Reshaping a minibinder against a DUF59 domain-containing protein

A binding site built largely from loops poses a chemical problem: greasy side chains lie among charges and exposed backbone groups, and a binder must cover the former without stranding the latter. The target here, a bacterial DUF59 domain-containing protein, offered such a site to an 82-residue helical minibinder. All structures and binding outcomes were computed predictions, not experimental measurements.

Target sequence: MSEEKKSDAQEITVETVREALRAVMDPELHLDVITLGLIESIDLEAEPVDVKMLLTTPFCPYGPWLVQQVKDVAEHACGRAVKVEVLPKQWSPEMMEDPSLLGFF

Starting binder: GVARDAWRIFVRLFQEDGYSALEILRLSPRERRRIMEKYGFSEREVRDGLEYIREEADFYRRHGGSFLALIRWQVERARRAR

Modelled complex:
């Protein structure tokens, strides 16, 4: 029998929650929050689960909606209550997976 | 810098009080004094942060409501300031 088989398809990790969050699209930039580098951290050891995120600009007309989408999707992905904190940190394109998607670099 | 003041003010008012960016730009003098007392912002921080947010709103409006144009302009300003 395989001694190294990993069979728990229901295991919740930071990575599984991050992958679920790719469903959350920025309505103005048309890229997901993971591609944009907006999800700073996910702490599954916290109760409620703690998600820290950024917004791309302090003039963000869809900020409340985007934060709610992150909360809802993360909750569905991990099956636990989630609290989302927006950080007072300036976003930059270097935080993206590929800055060229918005014409940087 | 003024950009950091803008992020600090926006995030606090957005997250704690539910203000949109447009509502933040329309704060009365009384409301500005209240947030200074409630959150410990100095008069300079509020003035400079709101001016930054206003500059972004003005740019956005002048460029047909293009969020991508705004973000590119914001990044270019940040790079010049370094």
């Amino acid at each position: 029998m395989s001694e190294e088989k990993k069979s728990d398809a229901q295991e919740i990790t930071v990575e599984t929650v991050r992958e679920a969050l790719r469903a959350v699209m920025d309505p103005e930039l048309h890229l997901d929050v993971i591609t944009l580098g907006l999800i700073e951290s996910i702490d599954l050891e916290a109760e409620p689960v703690d998600v820290k995120m950024l917004l791309t600009t302090p003039f963000c007309p869809y900020g409340p909606w985007l934060v709610q989408q992150v909360k809802d999707v993360a909750e569905h992905a991990c099956g636990r209550a989630v609290k989302v904190e927006v950080l007072p940190k300036q976003w930059s394109p270097e935080m993206m997976e590929d800055p060229s998607l918005l014409g940087f670099f | 810098g003024v950009a950091r003041d803008a992020w600090r003010i926006f995030v606090r008012l957005f997250q704690e009080d539910g203000y949109s960016a447009l509502e933040i730009l329309r704060l009365s003098p009384r409301e500005r004094r209240r947030i200074m007392e409630k959150y410990g912002f100095s008069e300079r921080e509020v003035r400079d942060g709101l001016e930054y947010i206003r500059e972004e709103a003005d740019f956005y409006r002048r460029h047909g409501g293009s969020f991508l144009a705004l973000i590119r302009w914001q990044v270019e300003r940040a790079r010049r300031a370094r």

In the starting model, binder helices 1 and 5 made most of the contacts, while helices 2 and 4 met the target loop at Pro58 and Phe59. Every change below was made in the binder, and each variant was compared with the parent sequence, meaning the best design up to that point.

1. Introducing p.Arg72Ser and p.Val75Ile into helix 5 greatly decreased predicted affinity. Arg72 had hydrogen-bonded to the backbone of target Leu102 and lain against Phe104, whereas serine made no steady contact. Ile75 kept valine's contact with target Pro93 but lost Phe104. Uncovering that aromatic ring may have been costly, though the two changes could not be separated.

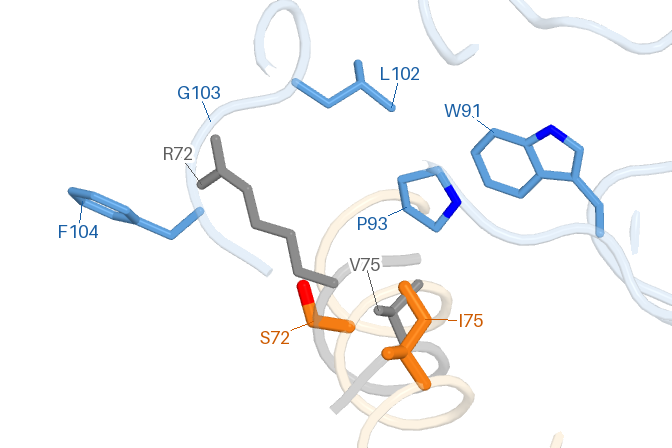
Binder changes p.Arg72Ser and p.Val75Ile near target Pro93, Leu102 and Phe104, with old side chains gray, new ones orange and target residues blue. The close-ups each come from a single predicted structure, whose polar contacts are dashed; a bond that most other predictions lack is treated as absent in the text.

2. Carrying p.Leu22Ala and p.Ala78Lys, the binder was predicted to bind far worse than the parent sequence. In helix 2, Leu22 had rested on target Phe59, which alanine's lone methyl group no longer reliably reached. In helix 5, Lys78 only grazed target Ser92, as alanine had grazed Gln90, offering little apparent compensation.

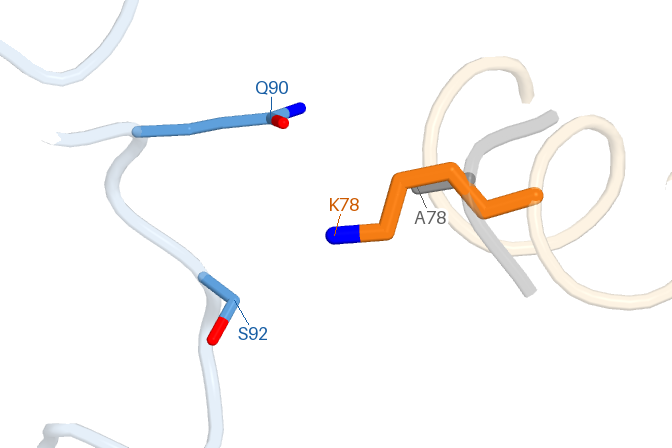
Binder change p.Ala78Lys beside target Gln90 and Ser92.

3. The effect of p.Leu22Ile with p.Ile71Val on modelled binding was detrimental. Ile22 also lost target Phe59, suggesting that leucine's shape mattered as well as its greasiness. In helix 5, Val71, one carbon shorter than isoleucine, held on to target Trp91 but gave up Thr56 and Thr57. Either loss could have contributed.

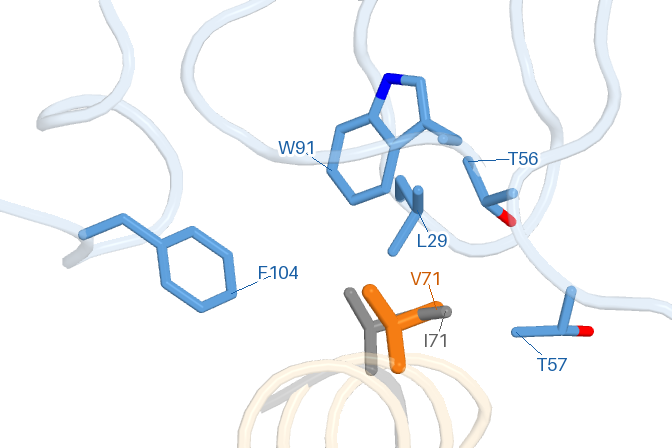
Binder change p.Ile71Val among target Thr56, Thr57 and Trp91.

4. For p.Gln15His with p.Leu68Phe, the prediction was weakened binding. Gln15, in helix 1, had touched target Glu85 and hydrogen-bonded to the backbone of Val86 in a strand; the less flexible histidine merely leaned on Val86. In helix 5, Phe68 met target Leu29 and Leu102 just as leucine had, but binder Arg72 lost its bond to Leu102, perhaps displaced by the ring.

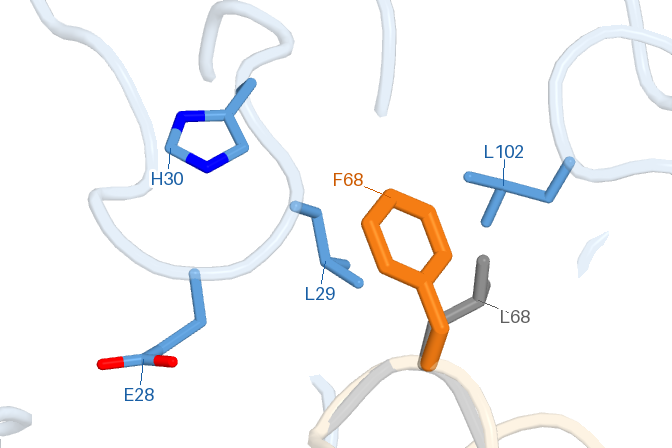
Binder change p.Leu68Phe near target Leu29 and Leu102.

5. With p.Ala3Gln and p.Glu56Thr in place, the binder was expected to bind less well. Position 3, in helix 1, only brushed target Gln90 with either residue. In helix 4, the shorter Thr56 exchanged glutamate's hydrogen bond to target Thr57 for contact with Phe59. Binder Tyr52 and Ile53 also slipped off target Pro58, so poorer packing along this helix may have been involved.

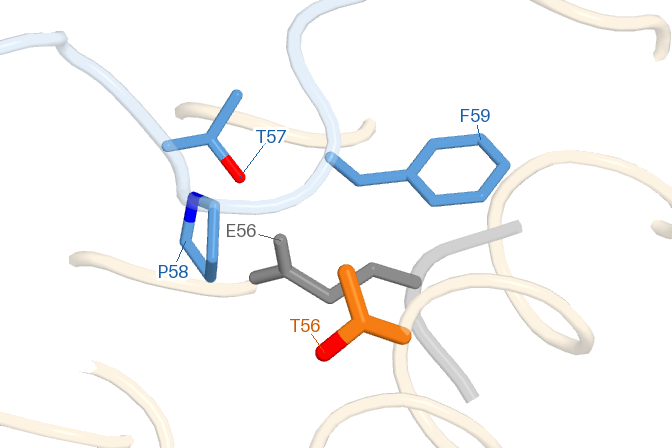
Binder change p.Glu56Thr beside target Thr57, Pro58 and Phe59.

6. Under p.Val11Phe and p.Phe14Trp, the computed interaction was strongly disfavored. In the parent sequence, these helix 1 residues covered adjoining patches: Val11 lay on target Val86, Leu87 and Pro88, and Phe14 on Gly63, Pro64, Val67 and Val86. The variant could not be placed on the target with confidence. Crowding from two larger side chains was a plausible but unverified cause.

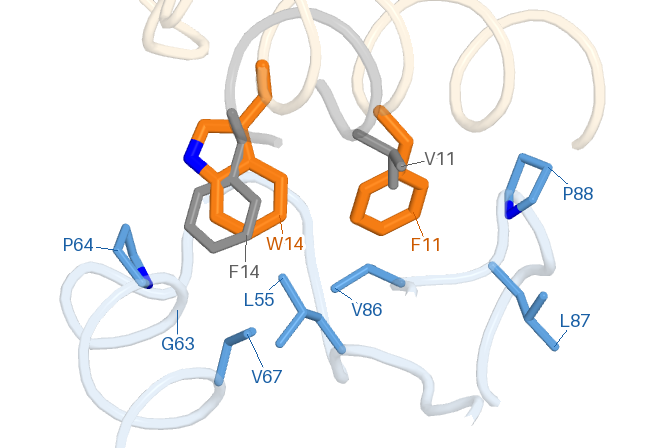
Binder changes p.Val11Phe and p.Phe14Trp with target Gly63, Pro64, Val67, Val86, Leu87 and Pro88.

7. Introducing p.Ala6Ile alone decreased predicted affinity. Ala6 sat in helix 1 at the rim of the interface, just reaching target Pro58. Isoleucine found no stable contact, and binder Val11 lost target Leu87. The added bulk may have nudged the helix, although these small differences did not fully explain the result.

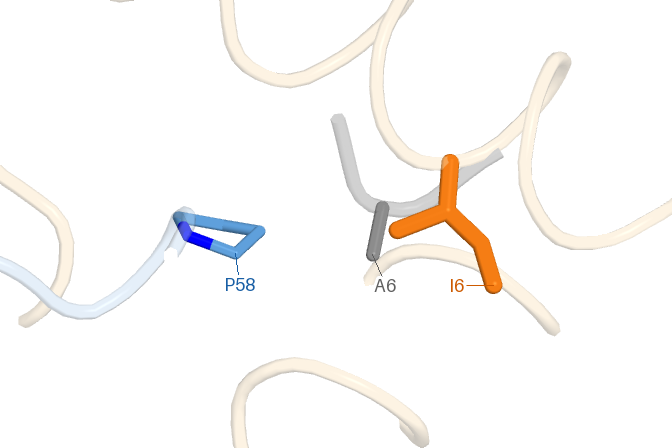
Binder change p.Ala6Ile near target Pro58.

8. Carrying p.Phe67Lys and p.Gln74Phe in helix 5, the binder was modelled as binding worse than the parent sequence. Lys67 kept phenylalanine's contacts with target Glu28, Leu29 and Thr57, lost Pro61, and added a salt bridge to Glu28 and a hydrogen bond to Thr56. Gln74 had hydrogen-bonded to target Thr57 and the Thr56 backbone; Phe74, lacking polar side-chain atoms, only skimmed Gln90. Polar bonds were thus gained at one position and lost at the other.

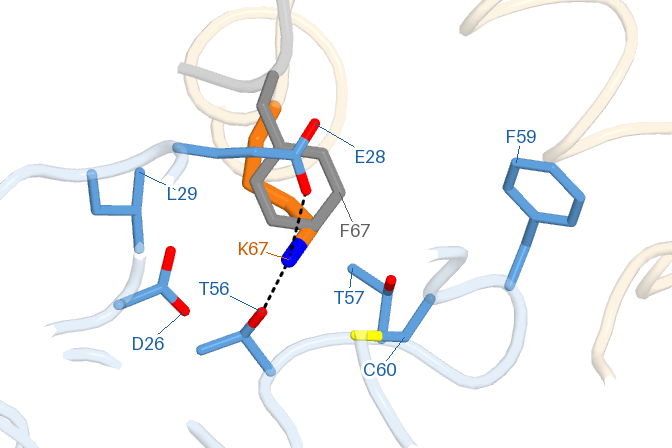
Binder change p.Phe67Lys among target Glu28, Leu29, Thr56 and Thr57.

9. The predicted effect of p.Phe10Leu with p.Phe14Leu was severely detrimental. Phe10 had covered target Leu55 and Pro58, one turn along helix 1 from Phe14 on the Gly63–Pro64 patch. With both rings gone, no reliable binding arrangement emerged. Since variants with either a larger or a smaller residue at 14 fared badly, phenylalanine may have been a close fit, though neither replacement was tested alone.

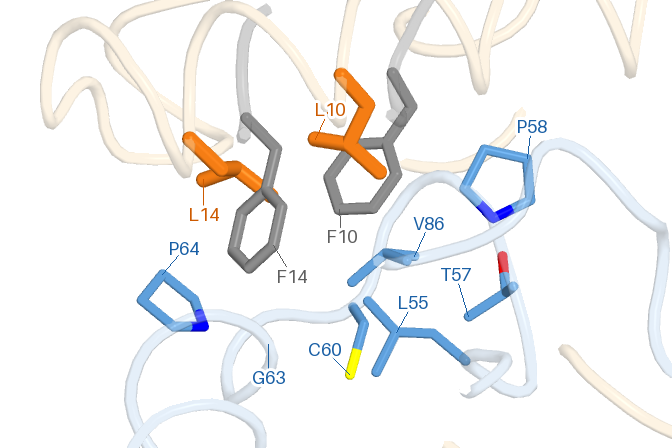
Binder changes p.Phe10Leu and p.Phe14Leu with target Leu55, Pro58, Gly63 and Pro64.

10. For p.Ala21Ser with p.Phe67Ile, the prediction was improved binding. In helix 2, Ser21 kept alanine's contact with target Phe59 and added hydrogen bonds to the backbone of Pro58 and Cys60, a natural role for a small hydroxyl beside a loop. Ile67 retained target Glu28, Leu29 and Pro61 while trading Thr57 for Tyr62. Nearby, binder Ile71 moved from target Thr56 and Thr57 toward Leu29 and Phe104. Neither change could be credited alone, and both entered the parent sequence.

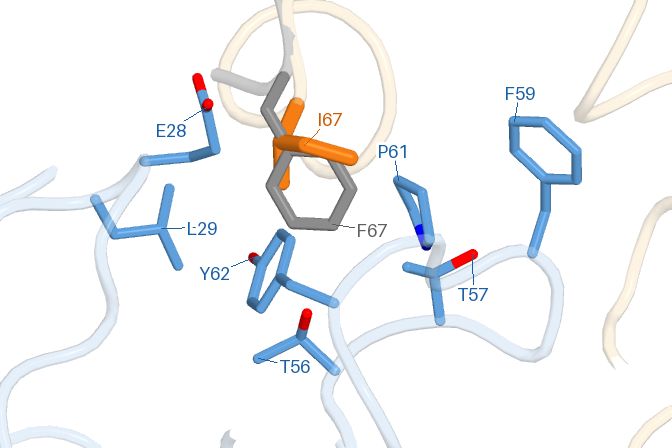
Binder change p.Phe67Ile among target Glu28, Leu29, Thr57, Pro61 and Tyr62.

11. With p.Ala57Val in place, the binder was expected to bind far less well. This helix 4 position touched target Phe59 before and after, but binder Ser21 lost its bond to target Cys60, and binder Tyr52 left target Pro58. Valine's extra methyl groups probably wedged the loop away where only alanine had room.

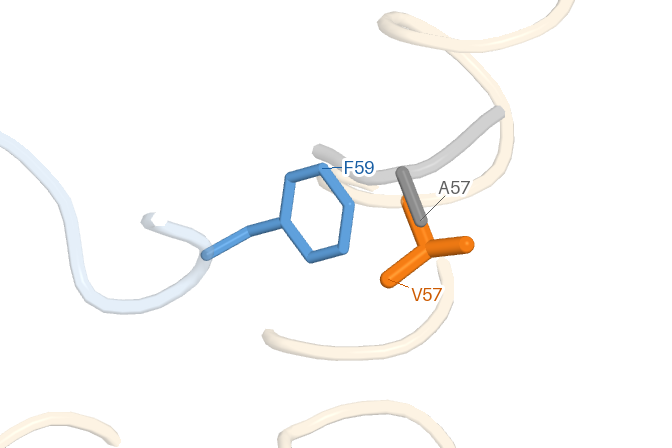
Binder change p.Ala57Val beside target Phe59.

12. Under p.Val11Tyr and p.Leu68Ile, the modelled interaction was heavily disfavored. Tyr11 gained a hydrogen bond to target Glu85 and kept Val86 and Pro88 but lost Leu87, while binder Gln15 stopped nestling against the target strand. Ile68 kept target Leu29 but lost Leu102. The new bond evidently did not repay the disturbed packing.

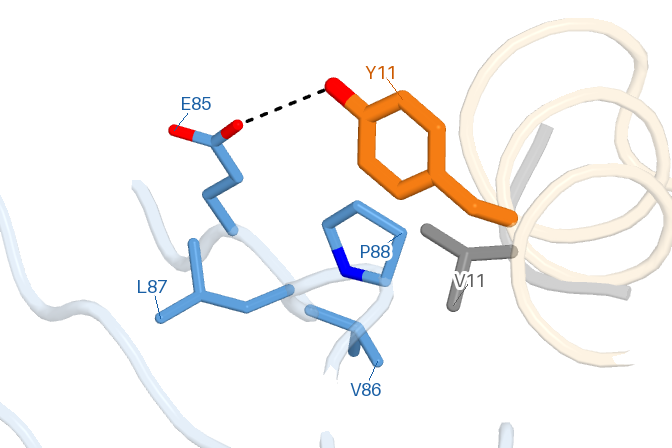
Binder change p.Val11Tyr along target Glu85, Val86, Leu87 and Pro88.

13. Introducing p.Ala3Gly and p.Gln15Lys sharply decreased predicted affinity. The resulting complex was too uncertain for contacts to be read. Glycine tends to loosen a helix, and lysine lacks the amide with which Gln15 had bonded to the target Val86 backbone. Either might have mattered, and the nearby target Glu85 did not make a positive charge sufficient.

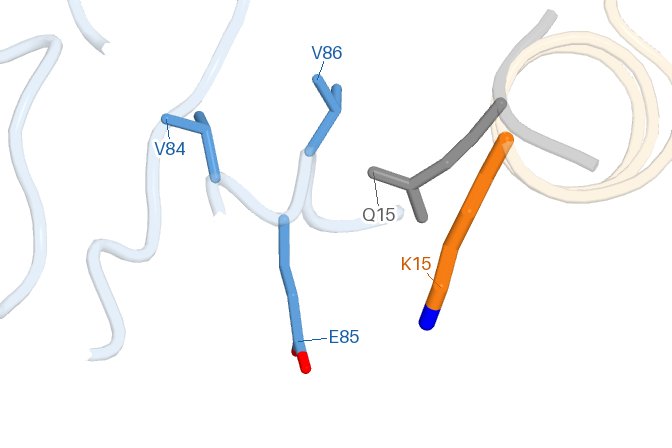
Binder change p.Gln15Lys beside target Val84, Glu85 and Val86.

14. Carrying p.Phe10Ile and p.Ile71Leu, the binder was predicted to bind far worse than the parent sequence. Ile10 reached target Pro58 but no longer Leu55. Leu71 kept target Leu29 and Trp91 and picked up Thr56 and Thr57, but released Phe104. As in variant 9, an aliphatic side chain may have been a poor substitute for the broad ring at 10, though position 71 could have shared the blame.

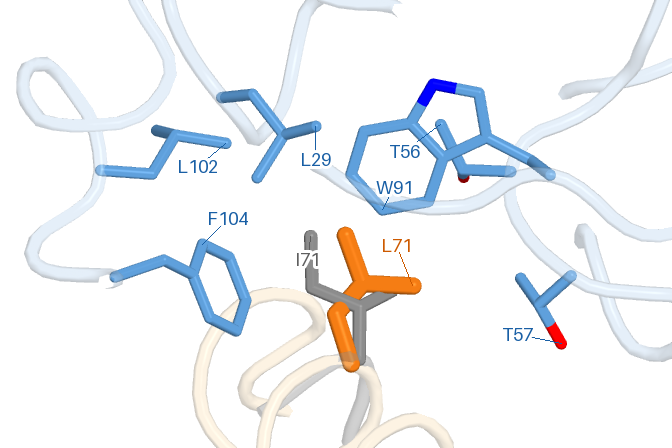
Binder change p.Ile71Leu among target Leu29, Thr56, Thr57, Trp91 and Phe104.

15. The computed effect of p.Val11Phe with p.Tyr52Ser was highly detrimental. Phe11 touched the same target residues as valine, but binder Gln15 lost its packing against target Val86, again hinting at crowding by a ring at 11. In helix 4, Ser52 abandoned tyrosine's contact with target Pro58, and neighboring binder Ile53 lost it too, leaving the proline less covered.

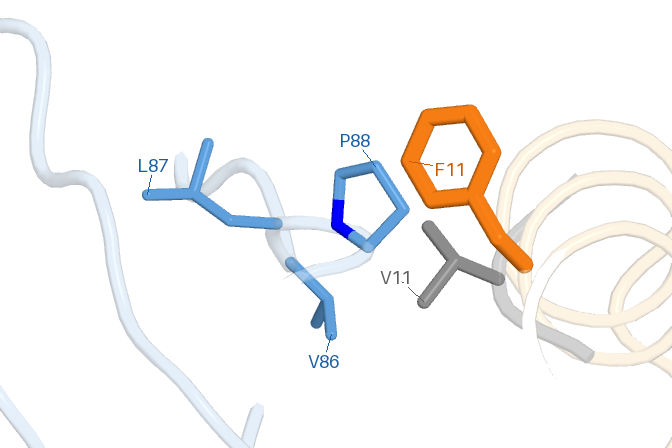
Binder change p.Val11Phe against target Val86, Leu87 and Pro88.

16. For p.Ile67Lys alone, the prediction was improved binding, and the change was kept. Lysine gave up target Pro61 and Tyr62, but lay along Glu28, Leu29 and Thr57, forming a salt bridge with Glu28 and a hydrogen bond with Thr56. Binder Tyr60 also bonded to target Glu28, while binder Glu56 lost its bond to target Thr57. A hydrocarbon stem with a charged tip apparently suited this partly greasy, partly acidic patch. Lys67 had made the same contacts in variant 8, pointing to p.Gln74Phe as the likely liability there, although the parent sequences differed.

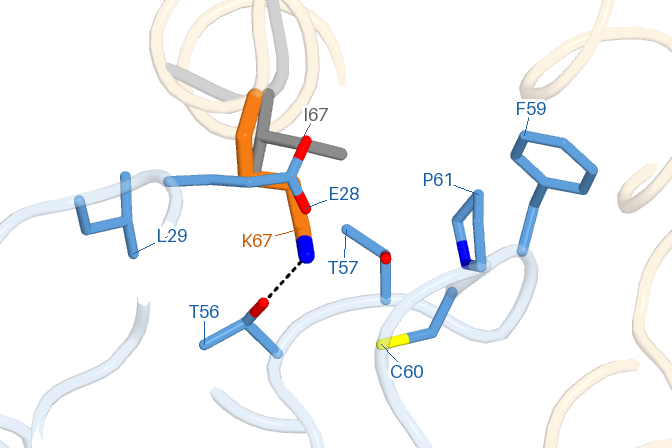
Binder change p.Ile67Lys among target Glu28, Leu29, Thr56, Thr57 and Pro61.

The best design overall was variant 16, which differed from the start by p.Ala21Ser and p.Phe67Lys. It was predicted to bind far better than the starting binder, with a confidently modelled interface.

Final binder: GVARDAWRIFVRLFQEDGYSSLEILRLSPRERRRIMEKYGFSEREVRDGLEYIREEADFYRRHGGSKLALIRWQVERARRAR

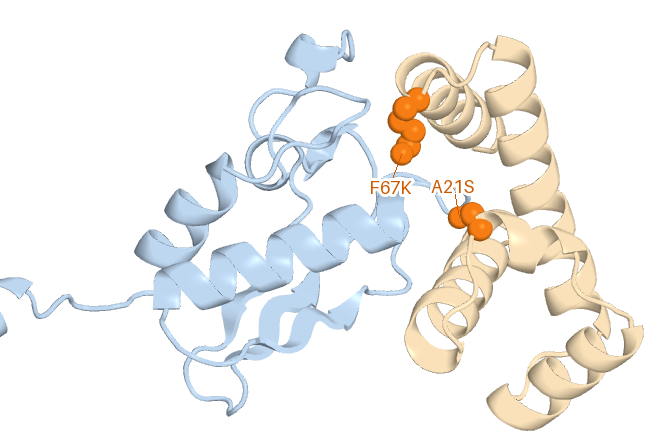
The whole final complex, with the target pale blue, the binder pale orange and the side chains that differ from the start as orange spheres.

The predictions favored a closely fitted hydrophobic core, although most changes came in pairs and preferences at single positions remained inferences. Binder helix 1 did best with Phe10 over target Leu55 and Pro58, Phe14 over Gly63 and Pro64, and a compact Val11 against Val86 to Pro88. The target's Pro58–Phe59 loop was best enclosed by binder Tyr52, Ile53 and a small Ala57, with leucine retained at 22. In helix 5, Leu68, Ile71 and Val75 covered the target surface formed by Leu29, Trp91, Pro93, Leu102 and Phe104.

Around that core, the predictions favored polar side chains able to reach a specific partner. Binder Lys67 paired with target Glu28, and Arg79, never varied, with Glu94. Binder Gln15, Ser21, Arg72 and Gln74 bonded to the target backbone at Val86, Cys60, Leu102 and Thr56, respectively. The modelled outcomes argued against adding bulk at binder positions 6, 11 or 57, replacing the phenylalanines at 10 and 14, or giving up side chains that satisfied the target's exposed backbone.